Researcher: The starting design is a nanobody, numbered sequentially along the chain, against a MobA/VirD2-like nuclease domain-containing protein from Enterobacterales.

Target: MKGMQKIKRGKSFAGVAQYALKPGAHHKCDPVVIGGNMLGDSALELVAEFDRSKQLRPDVQKPIWHNSLRLPQGESLTNEQWKRIADDYMKRMGFGDTHLRCYVLHDDQAGQHIHIIVVV

Starting binder: QVQLVESGGGLVQAGGTLKLSCAASGSIDGIFSMAWYRQAPGKQRELVASILSNGRTNYADSVKGRFTISKDNAENTLYLRMNSLKPEDTAVYYCKALEILGYDIASYWGQGTQVTVSS

This is the structural model for those sequences.
């Protein structure tokens, strides 16, 4: 499957969200949530939101899917363009509208990329 | 590789209409987004309109209600219908396509077509 990174099974949502939202020495600006169907704008808020959703069905294990897409160096997209691209990507990968997801934009020395985090 | 060729530019009076075309050829099956950008002299290139493979569109505020992006999938041709043209629409218009290649997004550009709107 083009554009897909290895599924990171066995990782916690907290671990993946903290990784994606961690400020880095190479970032031009802090990572930012630019889309998805979750309300949180920080790792802490996203984790709380995930935990609330898990309480509805605590007997169901929900694995985490994580992928990223990188734009060529020297190019940029608006947040709206990135959101629309990520939404289309989710549909092409077969994820339904009810799978929790968030899109985290990174802008580093190599250019822009997004992390797409999905609760399966 | 993807090749993009624009046409349909020219000189038009303010209030006029133009239709730009962008013919896409080559390995185009992986294209998931196409767009029109424009660059006026001394300015940075800016997004005008975009369309996803599922038909969803997006427009810059400056052109909403005046411009319409569309794609003919049978002819692999992207269009921009420009109505109510203003002198500030004068620019070179570029076609862009995006493709996912593994973990990267590949970007392809046409050579551009000049649009000049006289007052």
């Amino acid at each position: 499957m083009k554009g897909m990174q290895k599924i990171k099974r066995g990782k916690s949502f907290a671990g993946v969200a903290q990784y994606a939202l961690k400020p880095g020495a190479h970032h031009k600006c802090d990572p930012v949530v630019i889309g998805g169907n979750m309300l949180g704008d920080s790792a802490l808020e996203l984790v709380a939101e995930f935990d609330r959703s898990k309480q509805l069905r605590p007997d169901v294990q929900k694995p985490i899917w994580h992928n990223s897409l990188r734009l060529p160096q020297g190019e940029s997209l608006t947040n709206e363009q990135w959101k629309r691209i990520a939404d289309d990507y989710m549909k092409r990968m077969g994820f339904g509208d009810t799978h929790l997801r968030c899109y985290v934009l990174h802008d580093d020395q190599a250019g822009q990329h997004i992390h797409i985090i999905v609760v399966v | 590789q993807v090749q993009l060729v624009e046409s349909g530019g020219g000189l038009v009076q303010a209030g006029g209409t133009l239709k730009l075309s962008c013919a896409a050829s080559g390995s185009i099956d992986g294209i998931f987004s196409m767009a029109w950008y424009r660059q006026a002299p001394g300015k940075q290139r800016e997004l005008v309109a975009s369309i996803l493979s599922n038909g969803r569109t997006n427009y810059a505020d400056s052109v909403k209600g005046r411009f319409t992006i569309s794609k003919d999938n049978a002819e692999n041709t992207l269009y921009l219908r420009m109505n109510s043209l203003k002198p500030e629409d004068t620019a070179v218009y570029y076609c862009k396509a995006l493709e996912i290649l593994g973990y990267d997004i590949a970007s392809y550009w046409g050579q551009g077509t000049q649009v000049t709107v006289s007052s």

How does it sit?

Modeller: It has no reliable placement on the target. All structures and binding effects here are model predictions, and experiments might show something different.

Researcher: Each mutant is compared with the parent, the best design so far. I105V shortens a CDR3 side chain with no established contacts. Is it predicted to strengthen or weaken binding?

Modeller: To weaken it. The mutant is also unsettled, so no contact explains the drop.

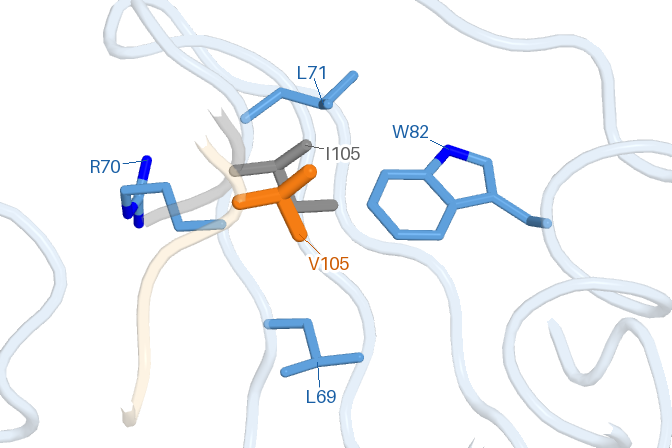
I105V near target Leu69, Arg70, Leu71 and Trp82, with the old side chain gray, the new one orange and target residues blue. The close-ups each come from a single predicted structure, whose polar contacts are dashed; only those that persist from model to model count as bonds in the text.

Researcher: F32N in CDR1 and L52R in CDR2 replace hydrophobic residues, neither with a known partner. What do they do to the strength of the complex?

Modeller: They weaken it in the prediction. Without a dependable pose, I can't blame either one.

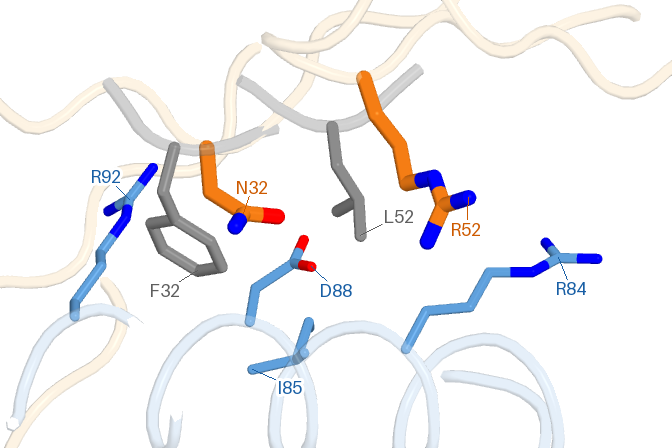
F32N and L52R with target Arg84, Ile85, Asp88 and Arg92.

Researcher: I105Q and S107H alter CDR3, where contacts remain undefined. True or false: they would boost affinity.

Modeller: False; predicted affinity goes down. The placement is still too uncertain to show why.

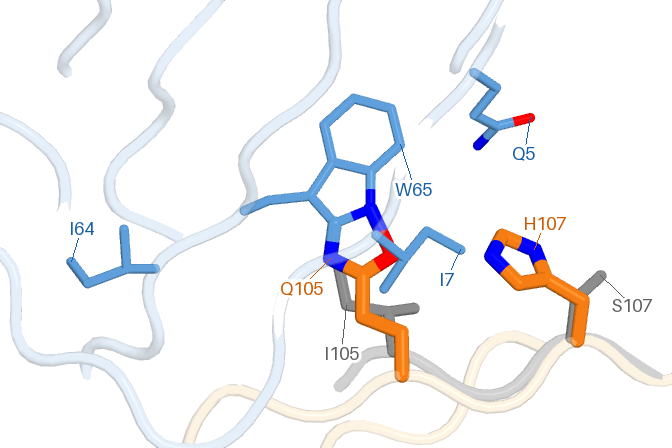
I105Q and S107H, with the parent laid onto the mutant's pose, near target Gln5, Ile7, Ile64 and Trp65.

Researcher: L52Y adds a ring to CDR2 and Y103T removes one from CDR3, again at positions without known contacts. Do you think they push affinity up or down?

Modeller: Up, as modelled, and this becomes the parent. A pose emerges, with Tyr52 against Arg84 and Ile85 of a target helix. Thr103 rests on target Lys6 and forms a backbone-to-backbone hydrogen bond with Arg70 in a target strand. The ring may cover the helix while the smaller threonine lets CDR3 approach the strand, but their contributions can't be separated.

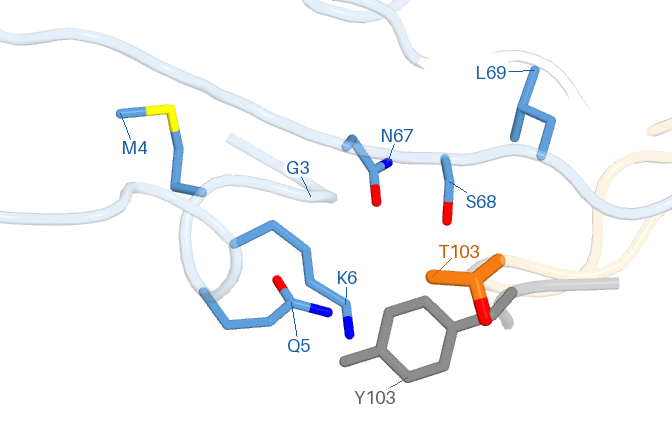
Y103T with target Lys6, Asn67, Ser68 and Leu69.

Researcher: Next are Y52R and S53K in CDR2. Tyr52 lies on target Arg84 and Ile85, and Ser53 hydrogen-bonds to target Asp88. Is stronger or weaker binding predicted?

Modeller: Much weaker, and the pose is no longer trustworthy. Two new positive charges near the target's Arg84 may be repelled, and the ring's packing is sacrificed too.

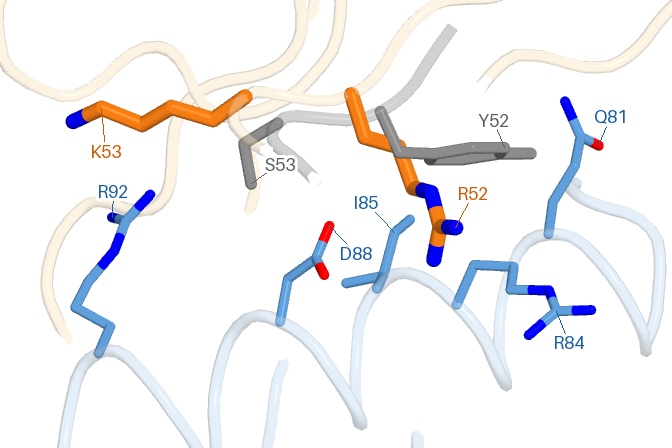
Y52R and S53K with target Gln81, Arg84, Ile85, Asp88 and Arg92.

Researcher: Asn58 in CDR2 only grazes target Glu80. What does N58D do to the complex?

Modeller: It is predicted to strengthen it, and is carried forward. Asp58 forms a salt bridge with target Arg84. It also lies near the like charge of Glu80, but the attraction apparently outweighs that.

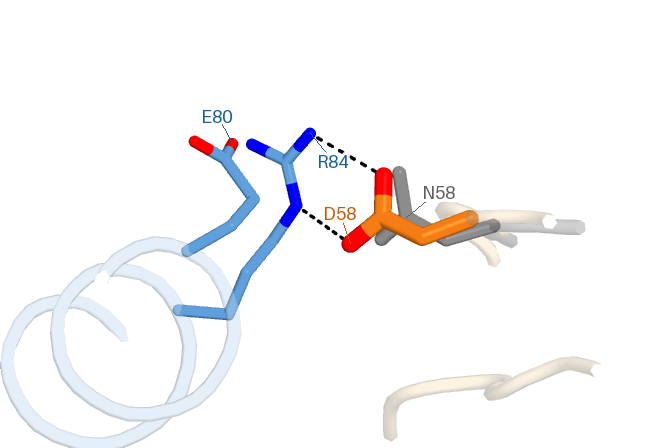
N58D with target Glu80 and Arg84.

Researcher: D58M replaces that Arg84 partner, and S107G removes a CDR3 hydroxyl bonded to target Glu75. True or false: affinity would rise.

Modeller: False; computed affinity falls. Met58 lies against target Glu80, Gln81 and Arg84 but cannot form a salt bridge. Gly107 only brushes target Pro72 and Glu75, and the binder's framework Trp109 loses its hydrogen bond to Glu75. Losses at either site could be responsible.

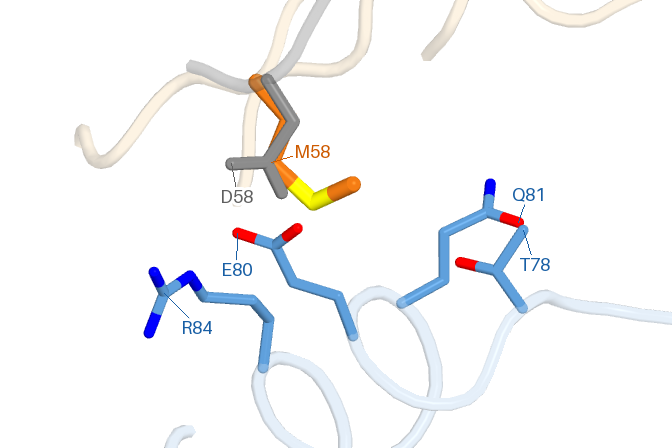
D58M with target Thr78, Glu80, Gln81 and Arg84.

Researcher: Consider G30W with Y52I. Gly30 in CDR1 has no steady contact, while Tyr52 leans on target Arg84. Up or down, in your opinion?

Modeller: Sharply down in the prediction. Ile52 still meets Arg84, Trp30 skims target Arg92 and Met93, and the binder's Ile31 gains a backbone hydrogen bond to Arg92. Binder Asp58 even escapes the nearby charge of target Glu80. These contacts don't explain so large a loss.

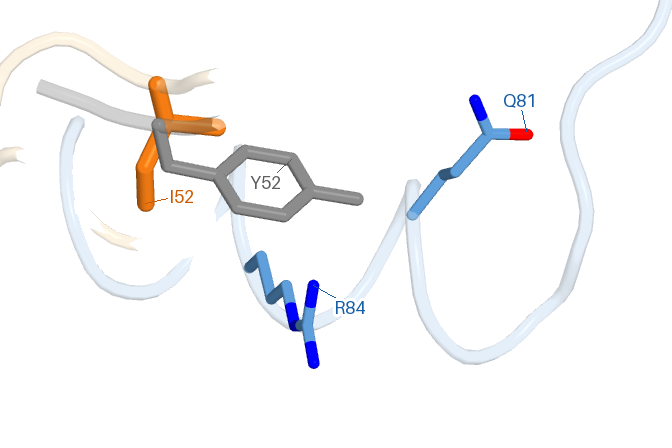
Y52I with target Gln81 and Arg84.

Researcher: D58Y alone replaces the aspartate that bridges to target Arg84 beside Glu80. Is it predicted to strengthen or weaken binding?

Modeller: To weaken it. Tyr58 rests against Glu80, and the bridge is gone. With asparagine, methionine and tyrosine all in less favored designs, negative charge seems to be what this position needs.

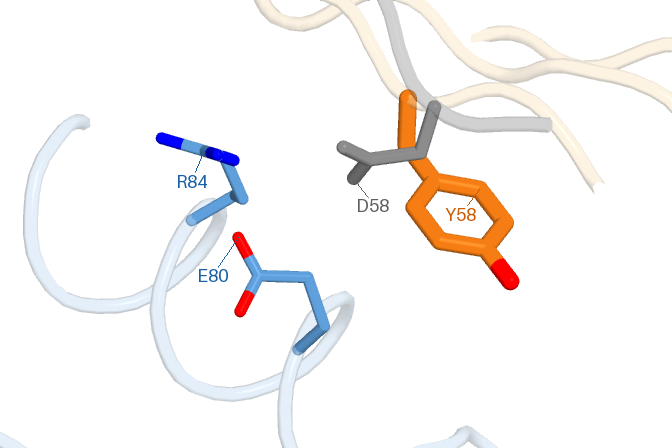
D58Y with target Glu80 and Arg84.

Researcher: Now Y52I comes with T103S. Tyr52 contacts target Arg84, and Thr103 pairs its backbone with target Arg70. What happens to the complex?

Modeller: It is predicted to weaken. Both contacts survive, and binder Asp58 adds packing against Arg84, so the cause is unclear. Both mutants with Ile52 fare worse, which suggests the broad ring matters, though neither isolates it.

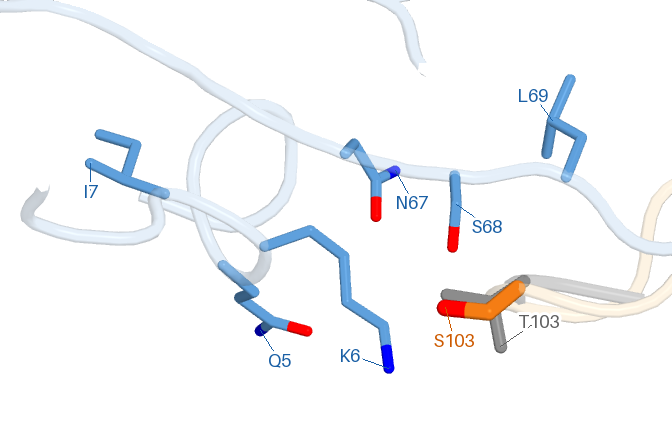
T103S with target Lys6, Asn67, Ser68 and Leu69.

Researcher: Asn54 in CDR2 has no lasting contact, and Ser107 hydrogen-bonds to target Glu75. True or false: N54S with S107A would boost affinity.

Modeller: True, predicted affinity goes up, making this the parent. Ser54 bonds to target Asp88 through both backbone and side chain, while Ala107 trades the hydrogen bond for packing against Glu75. The binder's Ser53 gains a backbone bond to Asp88, and its Tyr52 reaches target Gln81. CDR2 may be seated more snugly, but either substitution could contribute.

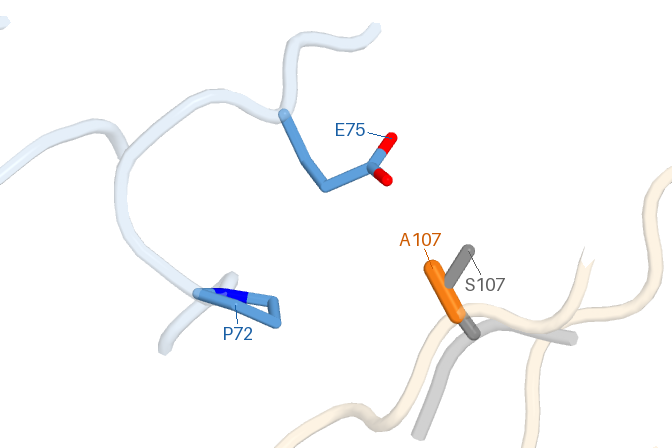
S107A with target Pro72 and Glu75.

Researcher: Phe32 lies against target Asp88, Tyr89 and Arg92, and Asp104 in CDR3 just brushes target Arg70. Which way do F32P and D104Y push affinity?

Modeller: Neither way in the prediction, so the parent stays. Pro32 keeps only faint contact with Asp88 and Arg92, Tyr104 settles against Arg70, and binder Gly30 gains a backbone bond to Arg92. Gains may offset losses, or the phenylalanine may contribute little.

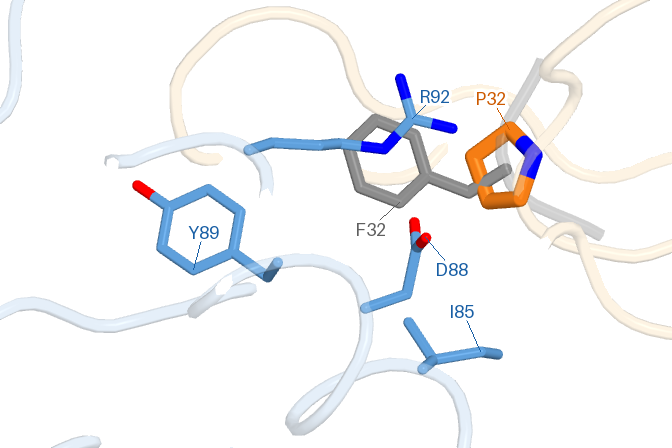
F32P with target Ile85, Asp88, Tyr89 and Arg92.

Researcher: F32D replaces that same ring, and S53A removes a hydroxyl bonded to target Asp88. Is binding predicted to strengthen or weaken?

Modeller: To strengthen, and both are kept. Asp32 forms a salt bridge with target Arg92. Ala53 retains the backbone bond to Asp88 and packs against it. Pairing a second target arginine with an acid is a plausible reason, although the alanine may share the credit.

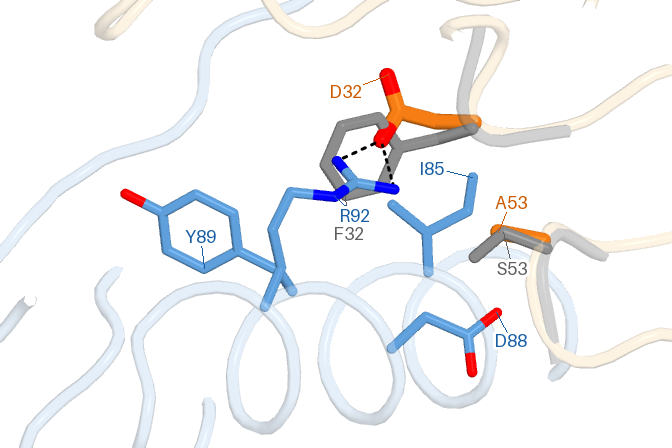
F32D and S53A with target Ile85, Asp88, Tyr89 and Arg92.

Researcher: Ser54 bonds to target Asp88, and Arg56 in CDR2 lies against target Arg84 despite their like charges. What do S54G and R56W do to the complex?

Modeller: Nothing notable is predicted, and the parent stands. Gly54 keeps the backbone bond, and Trp56 lies on Arg84 without repulsion. That relief may be cancelled by losing the serine's hydroxyl bond, binder Ala53's packing on Asp88 and binder Asp58's salt bridge.

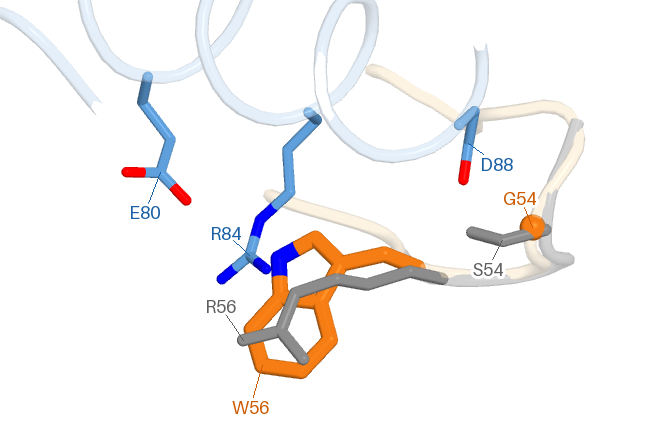
S54G and R56W with target Glu80, Arg84 and Asp88.

Researcher: R56Y replaces the same arginine beside target Arg84, and L98N changes a CDR3 leucine resting on target Leu77. True or false: affinity would improve.

Modeller: False; modelled affinity drops. Tyr56 packs against Arg84 and hydrogen-bonds to it, but again the binder loses Asp58's bridge and Ala53's packing. Asn98 hardly reaches target Leu77 and Ile85. Since the Trp56 mutant holds level despite those same losses, giving up the leucine's hydrophobic contact may be the extra cost.

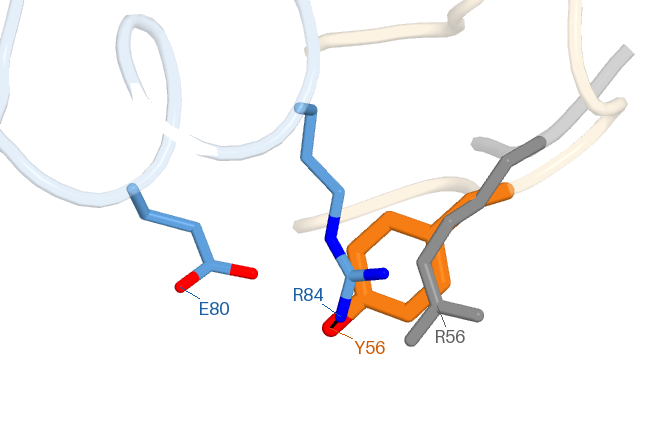
R56Y with target Glu80 and Arg84.

Researcher: Ala53 sits against target Asp88, bonded through its backbone. Ile105 nestles among target Leu69, Arg70, Leu71 and Trp82, with a backbone bond to Arg70. What's your view of A53T with I105P?

Modeller: Predicted affinity goes far down, and no reliable pose remains. Proline has no backbone NH to donate and restricts the chain, so it probably disrupts pairing with the target strand. The branched threonine might also crowd Asp88.

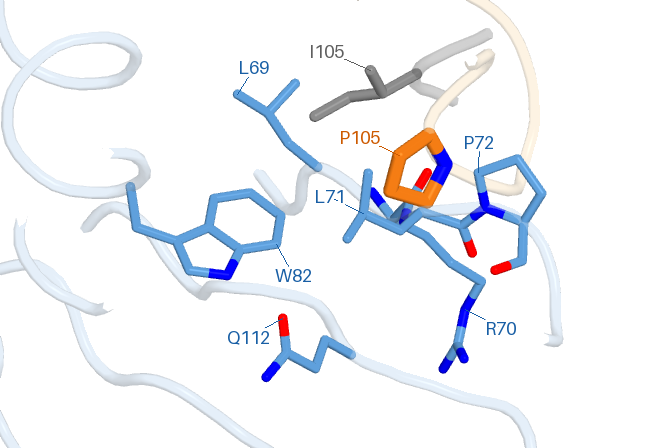
I105P, with the mutant laid onto the parent's pose, near target Leu69, Arg70, Leu71, Pro72 and Trp82.

Researcher: S54K replaces the serine whose backbone and hydroxyl bond to target Asp88. Is stronger or weaker binding predicted?

Modeller: Neither; it stays about the same, and the parent is retained. Lys54 lies along target Asp88 and Lys91, while the serine's bonds and binder Ala53's contacts with Asp88 disappear. The new packing may compensate, or those bonds may matter less than they appear to.

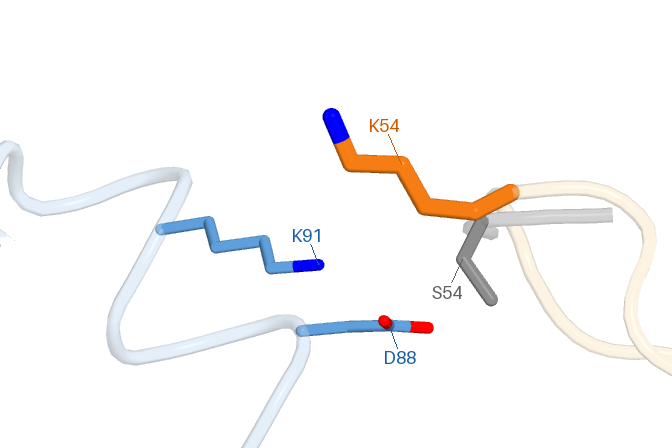
S54K with target Asp88 and Lys91.

Researcher: Which design is best overall?

Modeller: The one combining F32D, L52Y, S53A, N54S, N58D, Y103T and S107A. It is predicted to bind far better than the start, with a confidently placed interface.

Final binder: QVQLVESGGGLVQAGGTLKLSCAASGSIDGIDSMAWYRQAPGKQRELVASIYASGRTDYADSVKGRFTISKDNAENTLYLRMNSLKPEDTAVYYCKALEILGTDIAAYWGQGTQVTVSS

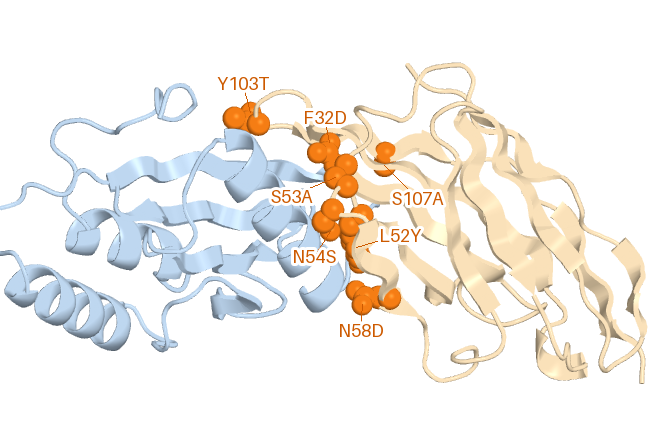
The whole final complex, with the target pale blue, the binder pale orange and side chains that differ from the start as orange spheres.

Researcher: What does this target want from a binder?

Modeller: Along the target helix, the predictions favor acids at binder positions 32 and 58, facing Arg92 and Arg84, and tyrosine at 52, across Gln81, Arg84 and Ile85. Small residues at 53 and 54 offer backbone bonds to target Asp88, though 54 also tolerates lysine.

In CDR3, the favored design pairs the backbones of Thr103 and Ile105 with target Arg70. Its hydrophobic Leu98, Ile100 and Ile105 cover target Leu77, Leu69, Tyr89, Leu71 and Trp82. The binder's Lys96, Ala107 and Trp109 meet target Glu75, and its framework Tyr37 and Leu47 meet Gln81, though several of these are never varied.

The predictions argue against a neutral residue at 58. Less certainly, because the substitutions come in pairs, they disfavor positive charges at 52 and 53, isoleucine at 52, tryptophan at 30, a polar residue at 98 and proline at 105.